Researcher: A phenylalanine juts from a helix on our target, a nucleotidyltransferase domain-containing protein from Phaeodactylibacter sp., and our nanobody closes around it.

The target is: MVTQQTAIKTAKEFVTAIRAKGFNLNKAIVFGSFVRDEQRQWSDIDLALVADEFIGVGYFDSRFFIDIKISDKKYTPIETHTFPTEYFETGDPFIEEIKKTGIEL

The starting nanobody is: QVQLVETGGGLVQAGGSLRLSCAASGNISRLYAMGWFRQAPGKQRELVAAITNGRRTLYADSVKGRFTISRDNTKGSVYLQMNSLKPEDTAVYYCAAVEKGPYGREIFYWGRGTQVTVSS

In silico complex, binder last:
């Protein structure tokens, strides 16, 4: 069973590894399914990643961190959501939900 | 639904240039990004370049400085200007388009591809 504390610890390790490569993440926020009762068993760990270098398409932006994500099976549950910094600051309904419900790392 | 059709591929000598075009049809007003992928025989498909409706761009390291992506949002078209072509650029080039759905969902559309062959 994945707890909120375990999900945050795993996400912190992942973000630390990304930053250790020299990639400038402006924000990292854990949000989503681990706060919903029906999602307690091995649900995805939703992780918002905010950086100036992102274009805002997760499939494309993953090139900056996919090597880390696949380096250890503990990162498999992490589902990344990438945002350019300026878009994250201006917001949309999804971003506002992340800001309201998420835990910044 | 969105359909994508690539044109502009062909055979070119090393050092030459080609311009790829991709025309999108259907409900194109919702497209967030468009881009180009390529796949050589026996290799995995790789991102070449992408551009958003806000004109942010991303290039593969192997093509930076040689390729330029551009987009006409009103026509739903994306273009790839390929200069200083090398034999290793030989591949099928696929157009892609991305629509963003609610809660971060990304919906991809793919073209059928156009062959680019760069001879020595």
């Amino acid at each position: 069973m994945v707890t909120q504390q375990t999900a945050i610890k795993t996400a912190k390790e992942f973000v630390t590894a990304i930053r250790a490569k020299g990639f400038n993440l402006n924000k990292a926020i854990v949000f989503g399914s681990f706060v919903r009762d029906e999602q307690r068993q091995w649900s995805d760990i939703d992780l918002a990643l905010v950086a100036d270098e992102f274009i805002g398409v997760g499939y494309f932006d993953s090139r900056f961190f996919i090597d880390i994500k696949i380096s250890d099976k503990k990162y498999t549950p992490i589902e990344t959501h990438t945002f350019p910094t300026e878009y994250f600051e201006t917001g949309d309904p999804f971003i506002e939900e992340i800001k309201k419900t998420g835990i910044e790392l | 639904q969105v359909q994508l059709v690539e044109t502009g591929g062909g055979l070119v000598q090393a050092g030459g240039s080609l311009r790829l075009s991709c025309a999108a049809s259907g409900n194109i007003s919702r497209l967030y990004a468009m881009g180009w992928f390529r796949q050589a025989p026996g290799k995995q498909r790789e991102l070449v370049a992408a551009i958003t409706n806000g004109r942010r761009t991303l290039y593969a390291d192997s093509v930076k400085g040689r390729f330029t992506i551009s987009r006409d949002n009103t026509k739903g078209s994306v273009y790839l200007q390929m200069n200083s072509l090398k034999p290793e650029d030989t591949a099928v080039y696929y157009c892609a388009a991305v629509e963003k759905g609610p809660y971060g969902r990304e919906i991809f559309y793919w073209g059928r591809g156009t062959q680019v062959t760069v001879s020595s």

Modeller: That is the target's Phe60, next to Tyr59 and a loop running from Asp52 to Val57. Numbering is sequential along each chain, with no antibody scheme. Every structure and outcome here is a computed prediction, not a measurement.

Researcher: True or false: Tyr32Glu in the binder's CDR1 would cost predicted binding.

Modeller: True, the predicted loss is large, and no reliable pose remains. Tyr32 hydrogen-bonds to the target's Ile55 backbone and lies against Gly56, Val57 and Tyr87. A charged glutamate probably cannot replace that broad ring.

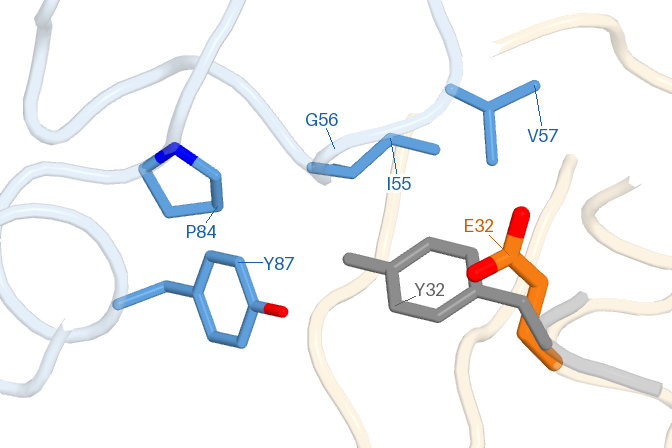
Tyr32Glu near target Ile55, Gly56, Val57 and Tyr87, with the old side chain gray, the new one orange and target residues blue. Each close-up shows one of several predicted models, with close polar atoms joined by dashes; the text goes by what most predictions agree on, which may be fewer bonds.

Researcher: Tell me whether Ala50Asp in CDR2 improves affinity.

Modeller: No, predicted affinity drops. Both residues touch the target's Phe60, but aspartate brings extra bulk and a charge to a hydrophobic contact, which probably explains it.

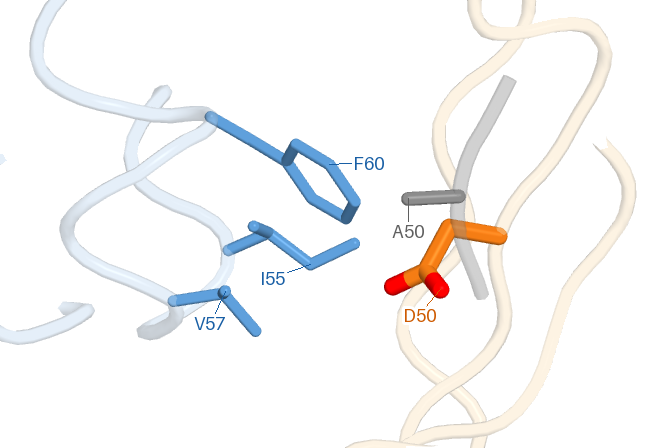
Ala50Asp beside target Ile55, Val57 and Phe60.

Researcher: Would Tyr32Ser with Arg56Gln hurt binding?

Modeller: Yes, it's predicted to hurt badly, leaving no dependable pose. Besides Tyr32, this removes CDR2's Arg56, which hydrogen-bonds to the target backbone at Asp52 and Phe54 and rests against Ile55 and Pro84. Either loss could be responsible.

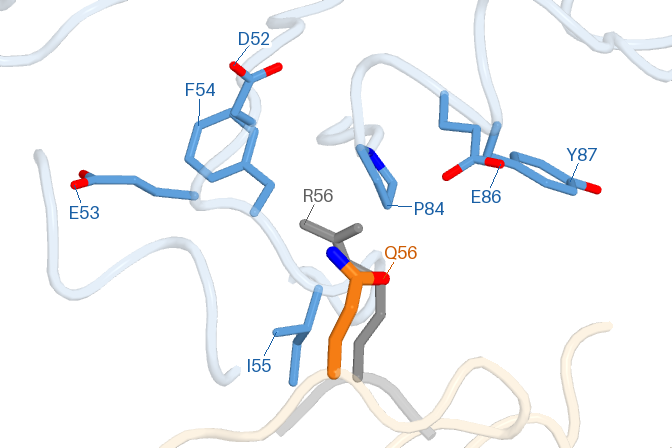
Arg56Gln near target Asp52, Phe54, Ile55 and Pro84.

Researcher: True or false: Gly104Asn with Phe108Ile, both in CDR3, would weaken the modelled binding.

Modeller: False, it gains predicted binding and becomes the running best. Gly104 only grazes the target's Phe94, whereas asparagine reaches both Phe83 and Phe94. Ile108 keeps target Tyr59 but gives up Phe60. The added surface may be what helps, though the mutations aren't separated.

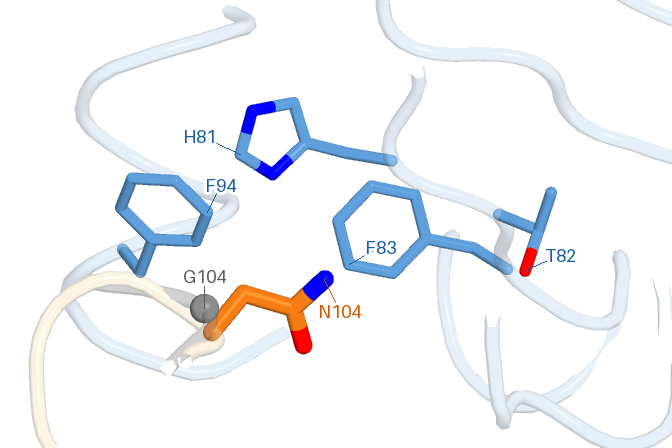
Gly104Asn near target His81, Phe83 and Phe94.

Researcher: Does Arg56Lys with Asn104Ser improve on that?

Modeller: No, predicted affinity is about steady, so the running best stands. Lysine keeps the target's Asp52 backbone and Ile55, but loses Pro84 and a salt bridge that Arg56 makes to Glu86 in the running best. Serine trades both target phenylalanines for a hydrogen bond to His81. Another long, positive residue seems tolerable at binder position 56.

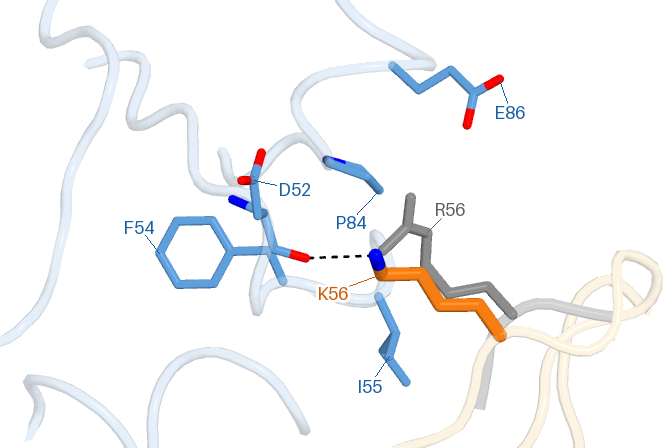
Arg56Lys near target Asp52, Ile55, Pro84 and Glu86.

Researcher: Would Tyr32Pro with Val98Lys hurt?

Modeller: Yes, severely in the prediction, and the pose becomes uncertain. Proline removes Tyr32's hydrogen bond and aromatic ring. Lysine puts a charge where CDR3's Val98 meets the target's hydrophobic Val57 and Phe60. Both are plausible causes.

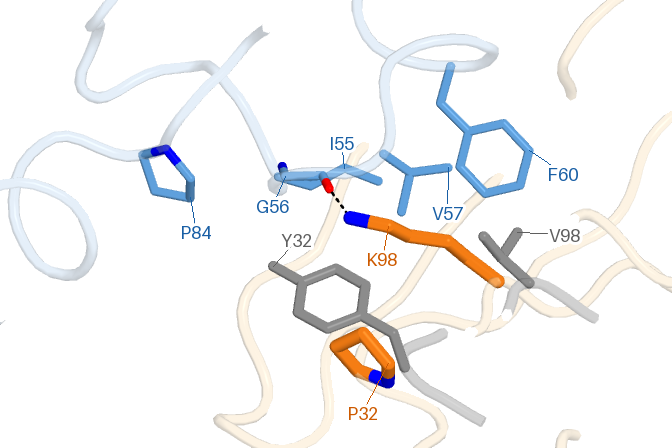
Val98Lys and Tyr32Pro near target Ile55, Gly56, Val57 and Phe60.

Researcher: True or false: Ile51Thr with Arg56Ser in CDR2 would cost binding.

Modeller: True, predicted binding is lost. Ile51 has no stable contact, and threonine only brushes the target's Ile55. So does serine, which gives up Arg56's contacts with Asp52, Pro84 and Glu86. The binder's Leu58 also loses target Phe64, and its Glu106 loses a hydrogen bond to the Tyr59 backbone.

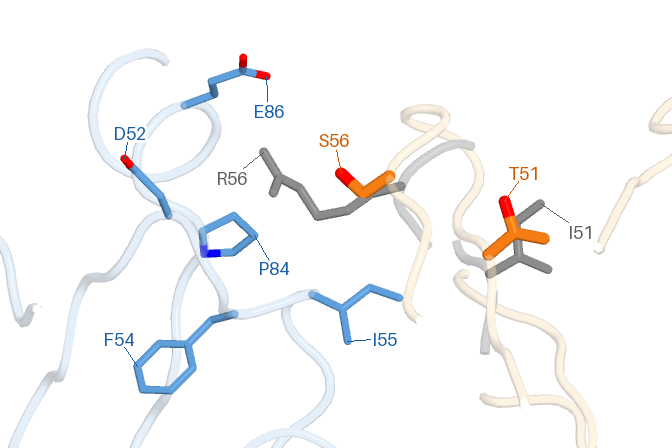
Arg56Ser and Ile51Thr near target Asp52, Ile55, Pro84 and Glu86.

Researcher: Tell me whether Arg56Gly alone improves affinity.

Modeller: No, modelled affinity falls. Only a faint contact with the target's Ile55 survives, and the binder's Leu58 again leaves target Phe64. This isolates Arg56, whose reach to the loop backbone appears to matter.

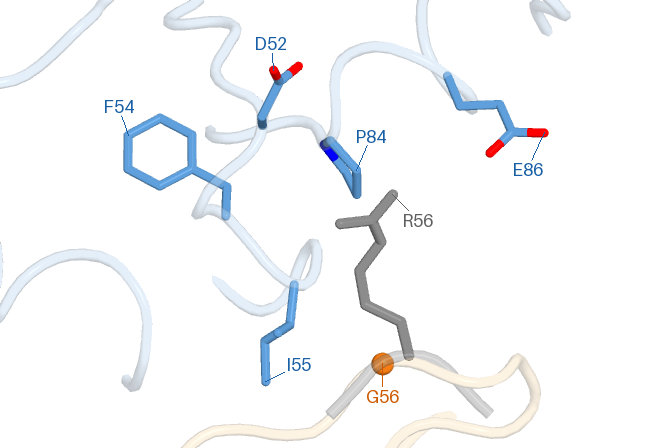
Arg56Gly near target Asp52, Ile55, Pro84 and Glu86.

Researcher: Would Tyr32Glu with Ala50Ser hurt the running best?

Modeller: Yes, it's predicted to hurt. This mutant keeps a pose, but Glu32 makes no lasting contact and Arg56 loses its bond to target Asp52. Ser50 still touches Phe60. New contacts, from binder Ala33 to target Val57 and Phe60 and from binder Arg105 to target Glu79, apparently don't compensate.

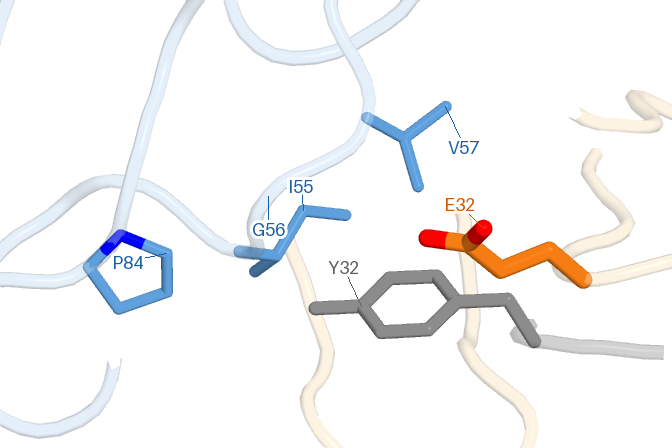
Tyr32Glu near target Ile55, Gly56 and Val57.

Researcher: True or false: Ala33Thr in CDR1 with Tyr103His in CDR3 would cost binding.

Modeller: True, predicted binding falls. Thr33 gains fuller contact with the target's Val57 and Phe60, while His103 skims His81 and Phe94 just as tyrosine does. The binder's Arg56 swaps its Ile55 contact for a bond to the Phe54 backbone. These contacts don't clearly explain the drop.

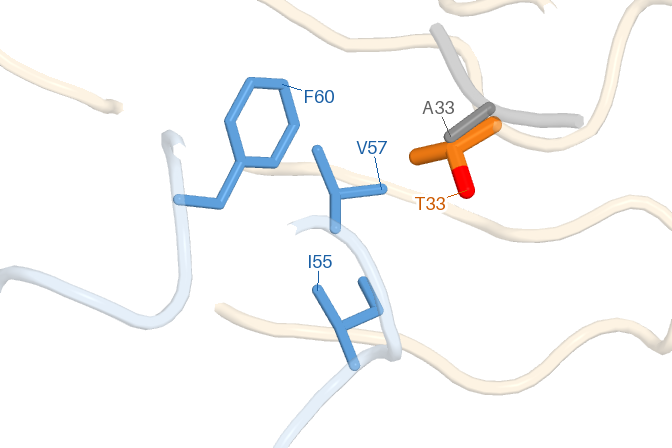
Ala33Thr beside target Ile55, Val57 and Phe60.

Researcher: Does Tyr103Arg improve affinity?

Modeller: Yes, predicted affinity improves, making this the running best. Where tyrosine only skims the target, arginine lies against Phe94 and forms a salt bridge with Glu97. Its long chain and charged tip seem well matched to an aromatic ring beside an acid.

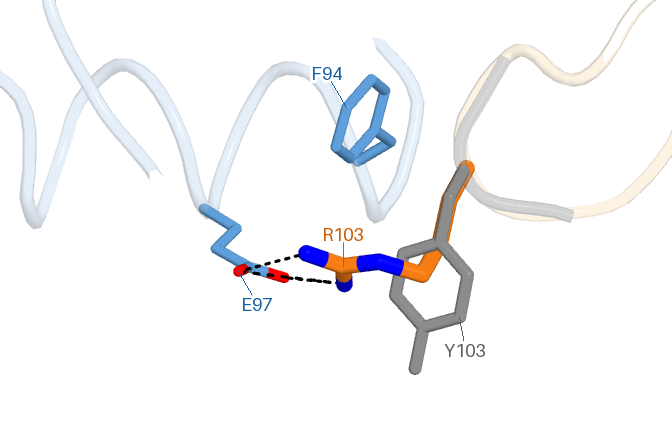
Tyr103Arg beside target Phe94 and Glu97.

Researcher: Would Leu58Asp in CDR2 with Lys100His in CDR3 hurt?

Modeller: Yes, the predicted damage is large. Leu58 sits against the target's Ile55, Arg63 and Phe64. Aspartate forms a salt bridge with Arg63, but loses Phe64 and approaches the negative Asp61, which probably repels it. His100 drops lysine's hydrogen bond to the target's Gly56 backbone. The binder also loses Tyr32's hydrogen bond and both Arg103 contacts.

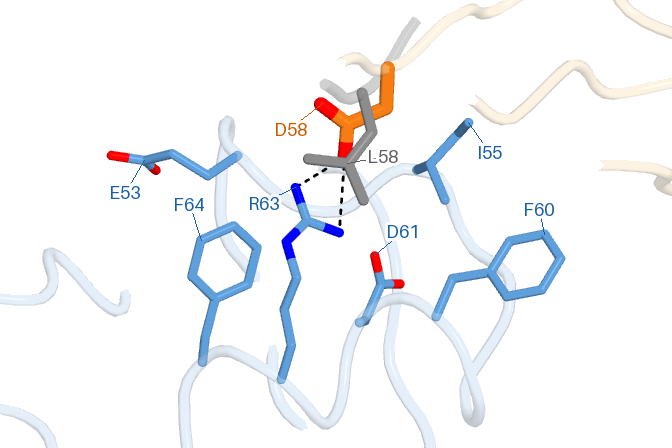
Leu58Asp near target Ile55, Asp61, Arg63 and Phe64.

Researcher: True or false: Leu58Arg with Lys100Leu would cost binding.

Modeller: True, modelled binding weakens. Arg58 hydrogen-bonds to the target backbone at Asp52 and Glu53 but abandons Arg63 and Phe64, and Leu100 hardly reaches Gly56. Binder Arg56 loses target Ile55, and Asn104 loses Phe83. The new polar bonds may be a poor trade for that packing.

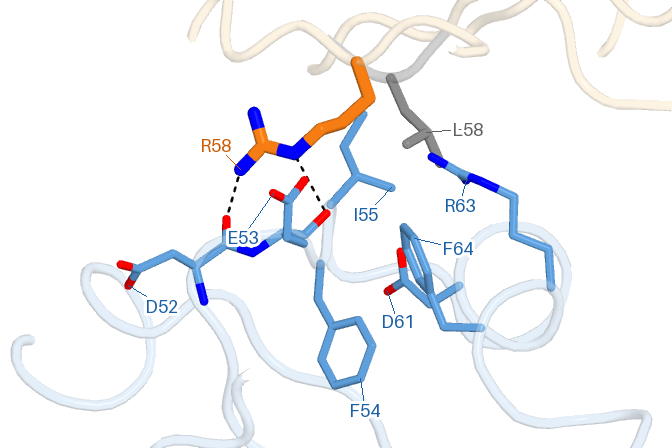
Leu58Arg near target Asp52, Glu53, Ile55, Arg63 and Phe64.

Researcher: Tell me whether Tyr32His with Leu58Pro improves affinity.

Modeller: No, expected affinity drops. Histidine loses the hydrogen bond to the target's Ile55 and only brushes Gly56 and Val57. Proline keeps Ile55 but loses Arg63 and Phe64. Both look too short to cover the original surface.

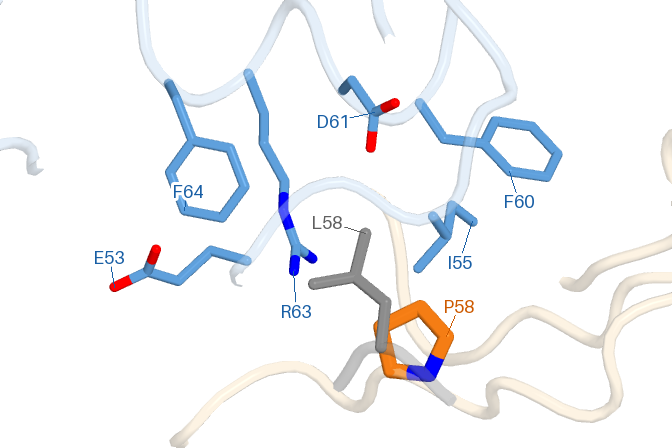
Leu58Pro near target Ile55, Arg63 and Phe64.

Researcher: Would Lys100Ile with Arg105Glu, both in CDR3, hurt?

Modeller: No, the prediction is that it helps, and this becomes the running best. Ile100 exchanges the bond to the target's Gly56 for hydrophobic contact with Val57. Neither residue at 105 has a stable contact, but neighbouring Asn104 now rests against target His81 and hydrogen-bonds to it. Neither mutation can take sole credit.

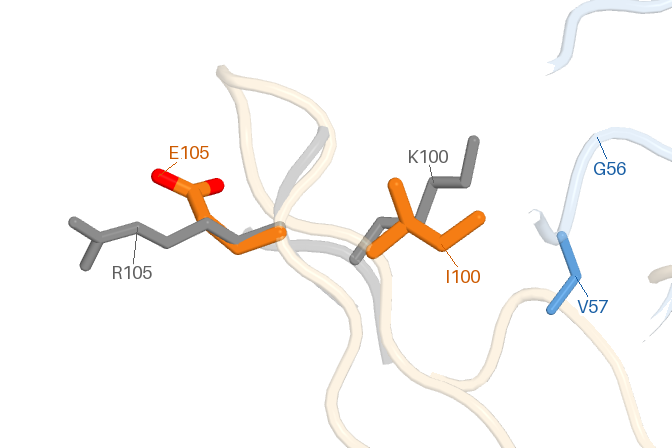
Lys100Ile and Arg105Glu with target Gly56 and Val57.

Researcher: True or false: Val98Ile with Ile108Phe would cost binding.

Modeller: False, predicted binding is retained at about the same level, and the running best stays. Ile98 still meets the target's Val57 and Phe60, and Phe108 still meets Tyr59. Binder Leu58 loses Phe64 and Trp110 loses Tyr59, yet these conservative hydrophobic swaps seem tolerated.

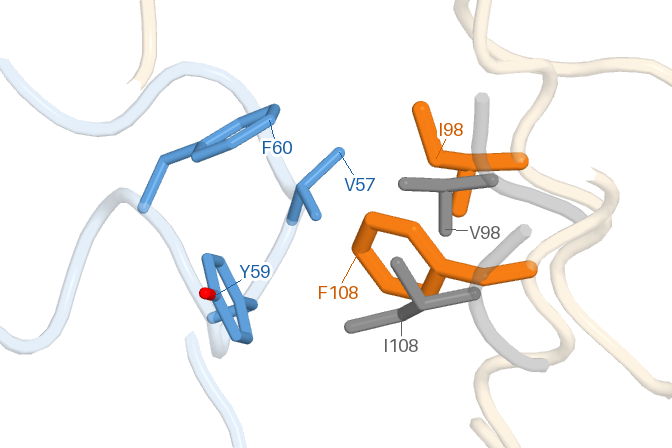
Val98Ile and Ile108Phe near target Val57, Tyr59 and Phe60.

Researcher: Does Arg56Val with Thr57Met in CDR2 improve affinity?

Modeller: No, computed affinity declines. Valine keeps the target's Ile55 but loses Pro84 and the Asp52 hydrogen bond. Methionine gives up threonine's faint Ile55 contact, and binder Leu58 loses target Phe64. That fits the other short replacements for Arg56.

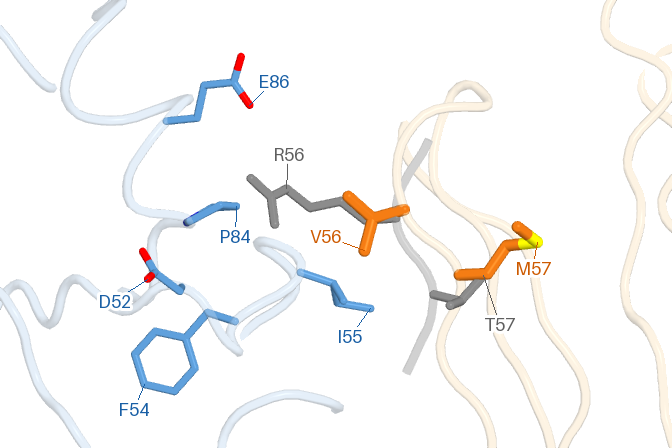
Arg56Val and Thr57Met near target Asp52, Ile55 and Pro84.

Researcher: Would Ala50Thr hurt?

Modeller: Yes, it's predicted to hurt greatly. Threonine touches the target's Ile55 as well as Phe60, but the binder's framework Leu47 loses Phe60. As with aspartate, there seems to be little room for more than alanine's methyl group.

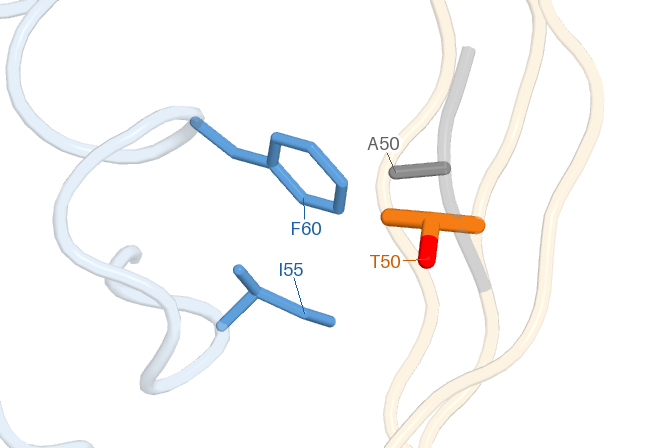
Ala50Thr beside target Ile55 and Phe60.

Researcher: True or false: Arg56Val with Arg103Ile would cost binding.

Modeller: True, the predicted loss is large, with no trustworthy pose. Neither replacement can supply Arg56's hydrogen bond to target Asp52 or Arg103's salt bridge to Glu97. The other Arg56Val mutant keeps its pose, so losing Arg103 probably adds to the damage.

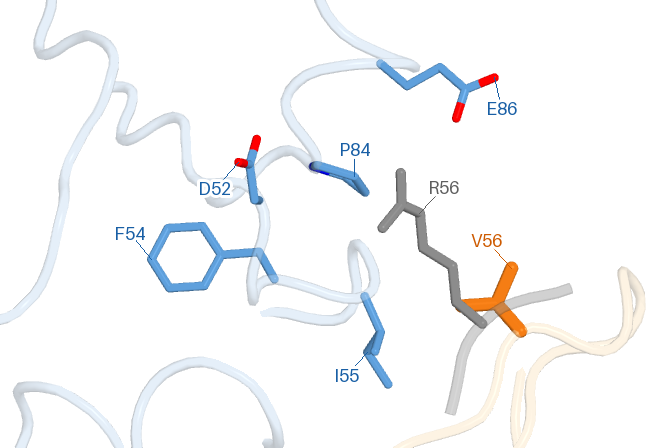
Arg56Val near target Asp52, Ile55 and Pro84.

Researcher: Which design is best overall?

Modeller: The one carrying Lys100Ile, Tyr103Arg, Gly104Asn, Arg105Glu and Phe108Ile, all in CDR3. It is predicted to bind far better than the start, though its modelled interface is only moderately certain.

Its sequence is: QVQLVETGGGLVQAGGSLRLSCAASGNISRLYAMGWFRQAPGKQRELVAAITNGRRTLYADSVKGRFTISRDNTKGSVYLQMNSLKPEDTAVYYCAAVEIGPRNEEIIYWGRGTQVTVSS

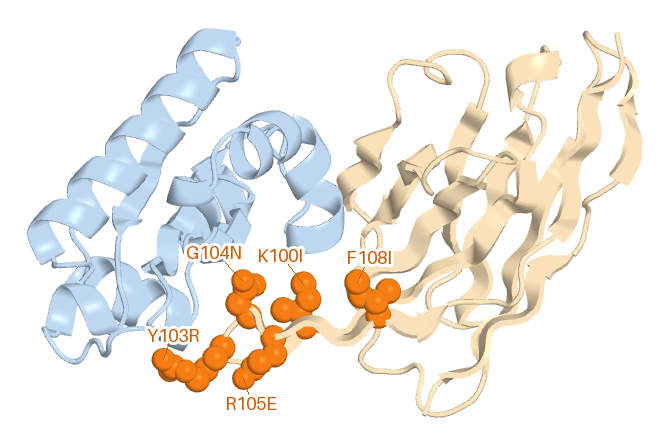
The final complex, with the target pale blue, the binder pale orange and side chains that differ from the start as orange spheres.

Researcher: What does this target want from a binder?

Modeller: The predictions favor a hydrophobic cradle for the target's Tyr59 and Phe60, built from binder Phe37, Leu47, Val98, Ile108 and Trp110, with a small Ala50. Along the target's loop, they favor Tyr32, a long positive residue at binder position 56 to reach the Asp52 backbone, and Leu58 spanning Ile55 and Phe64. Binder Glu106 bonds to the target backbone at Gly58 and Tyr59.

They also favor Arg103 against the target's Phe94 and Glu97. Asn104 against His81, Phe83 and Phe94, and Ile100 against Val57, look useful too, though each arrives with a second mutation.

In the binder, they argue against replacing Tyr32, shortening Arg56, enlarging Ala50, or putting charges at 58 or 98, although much of that evidence comes from paired mutations.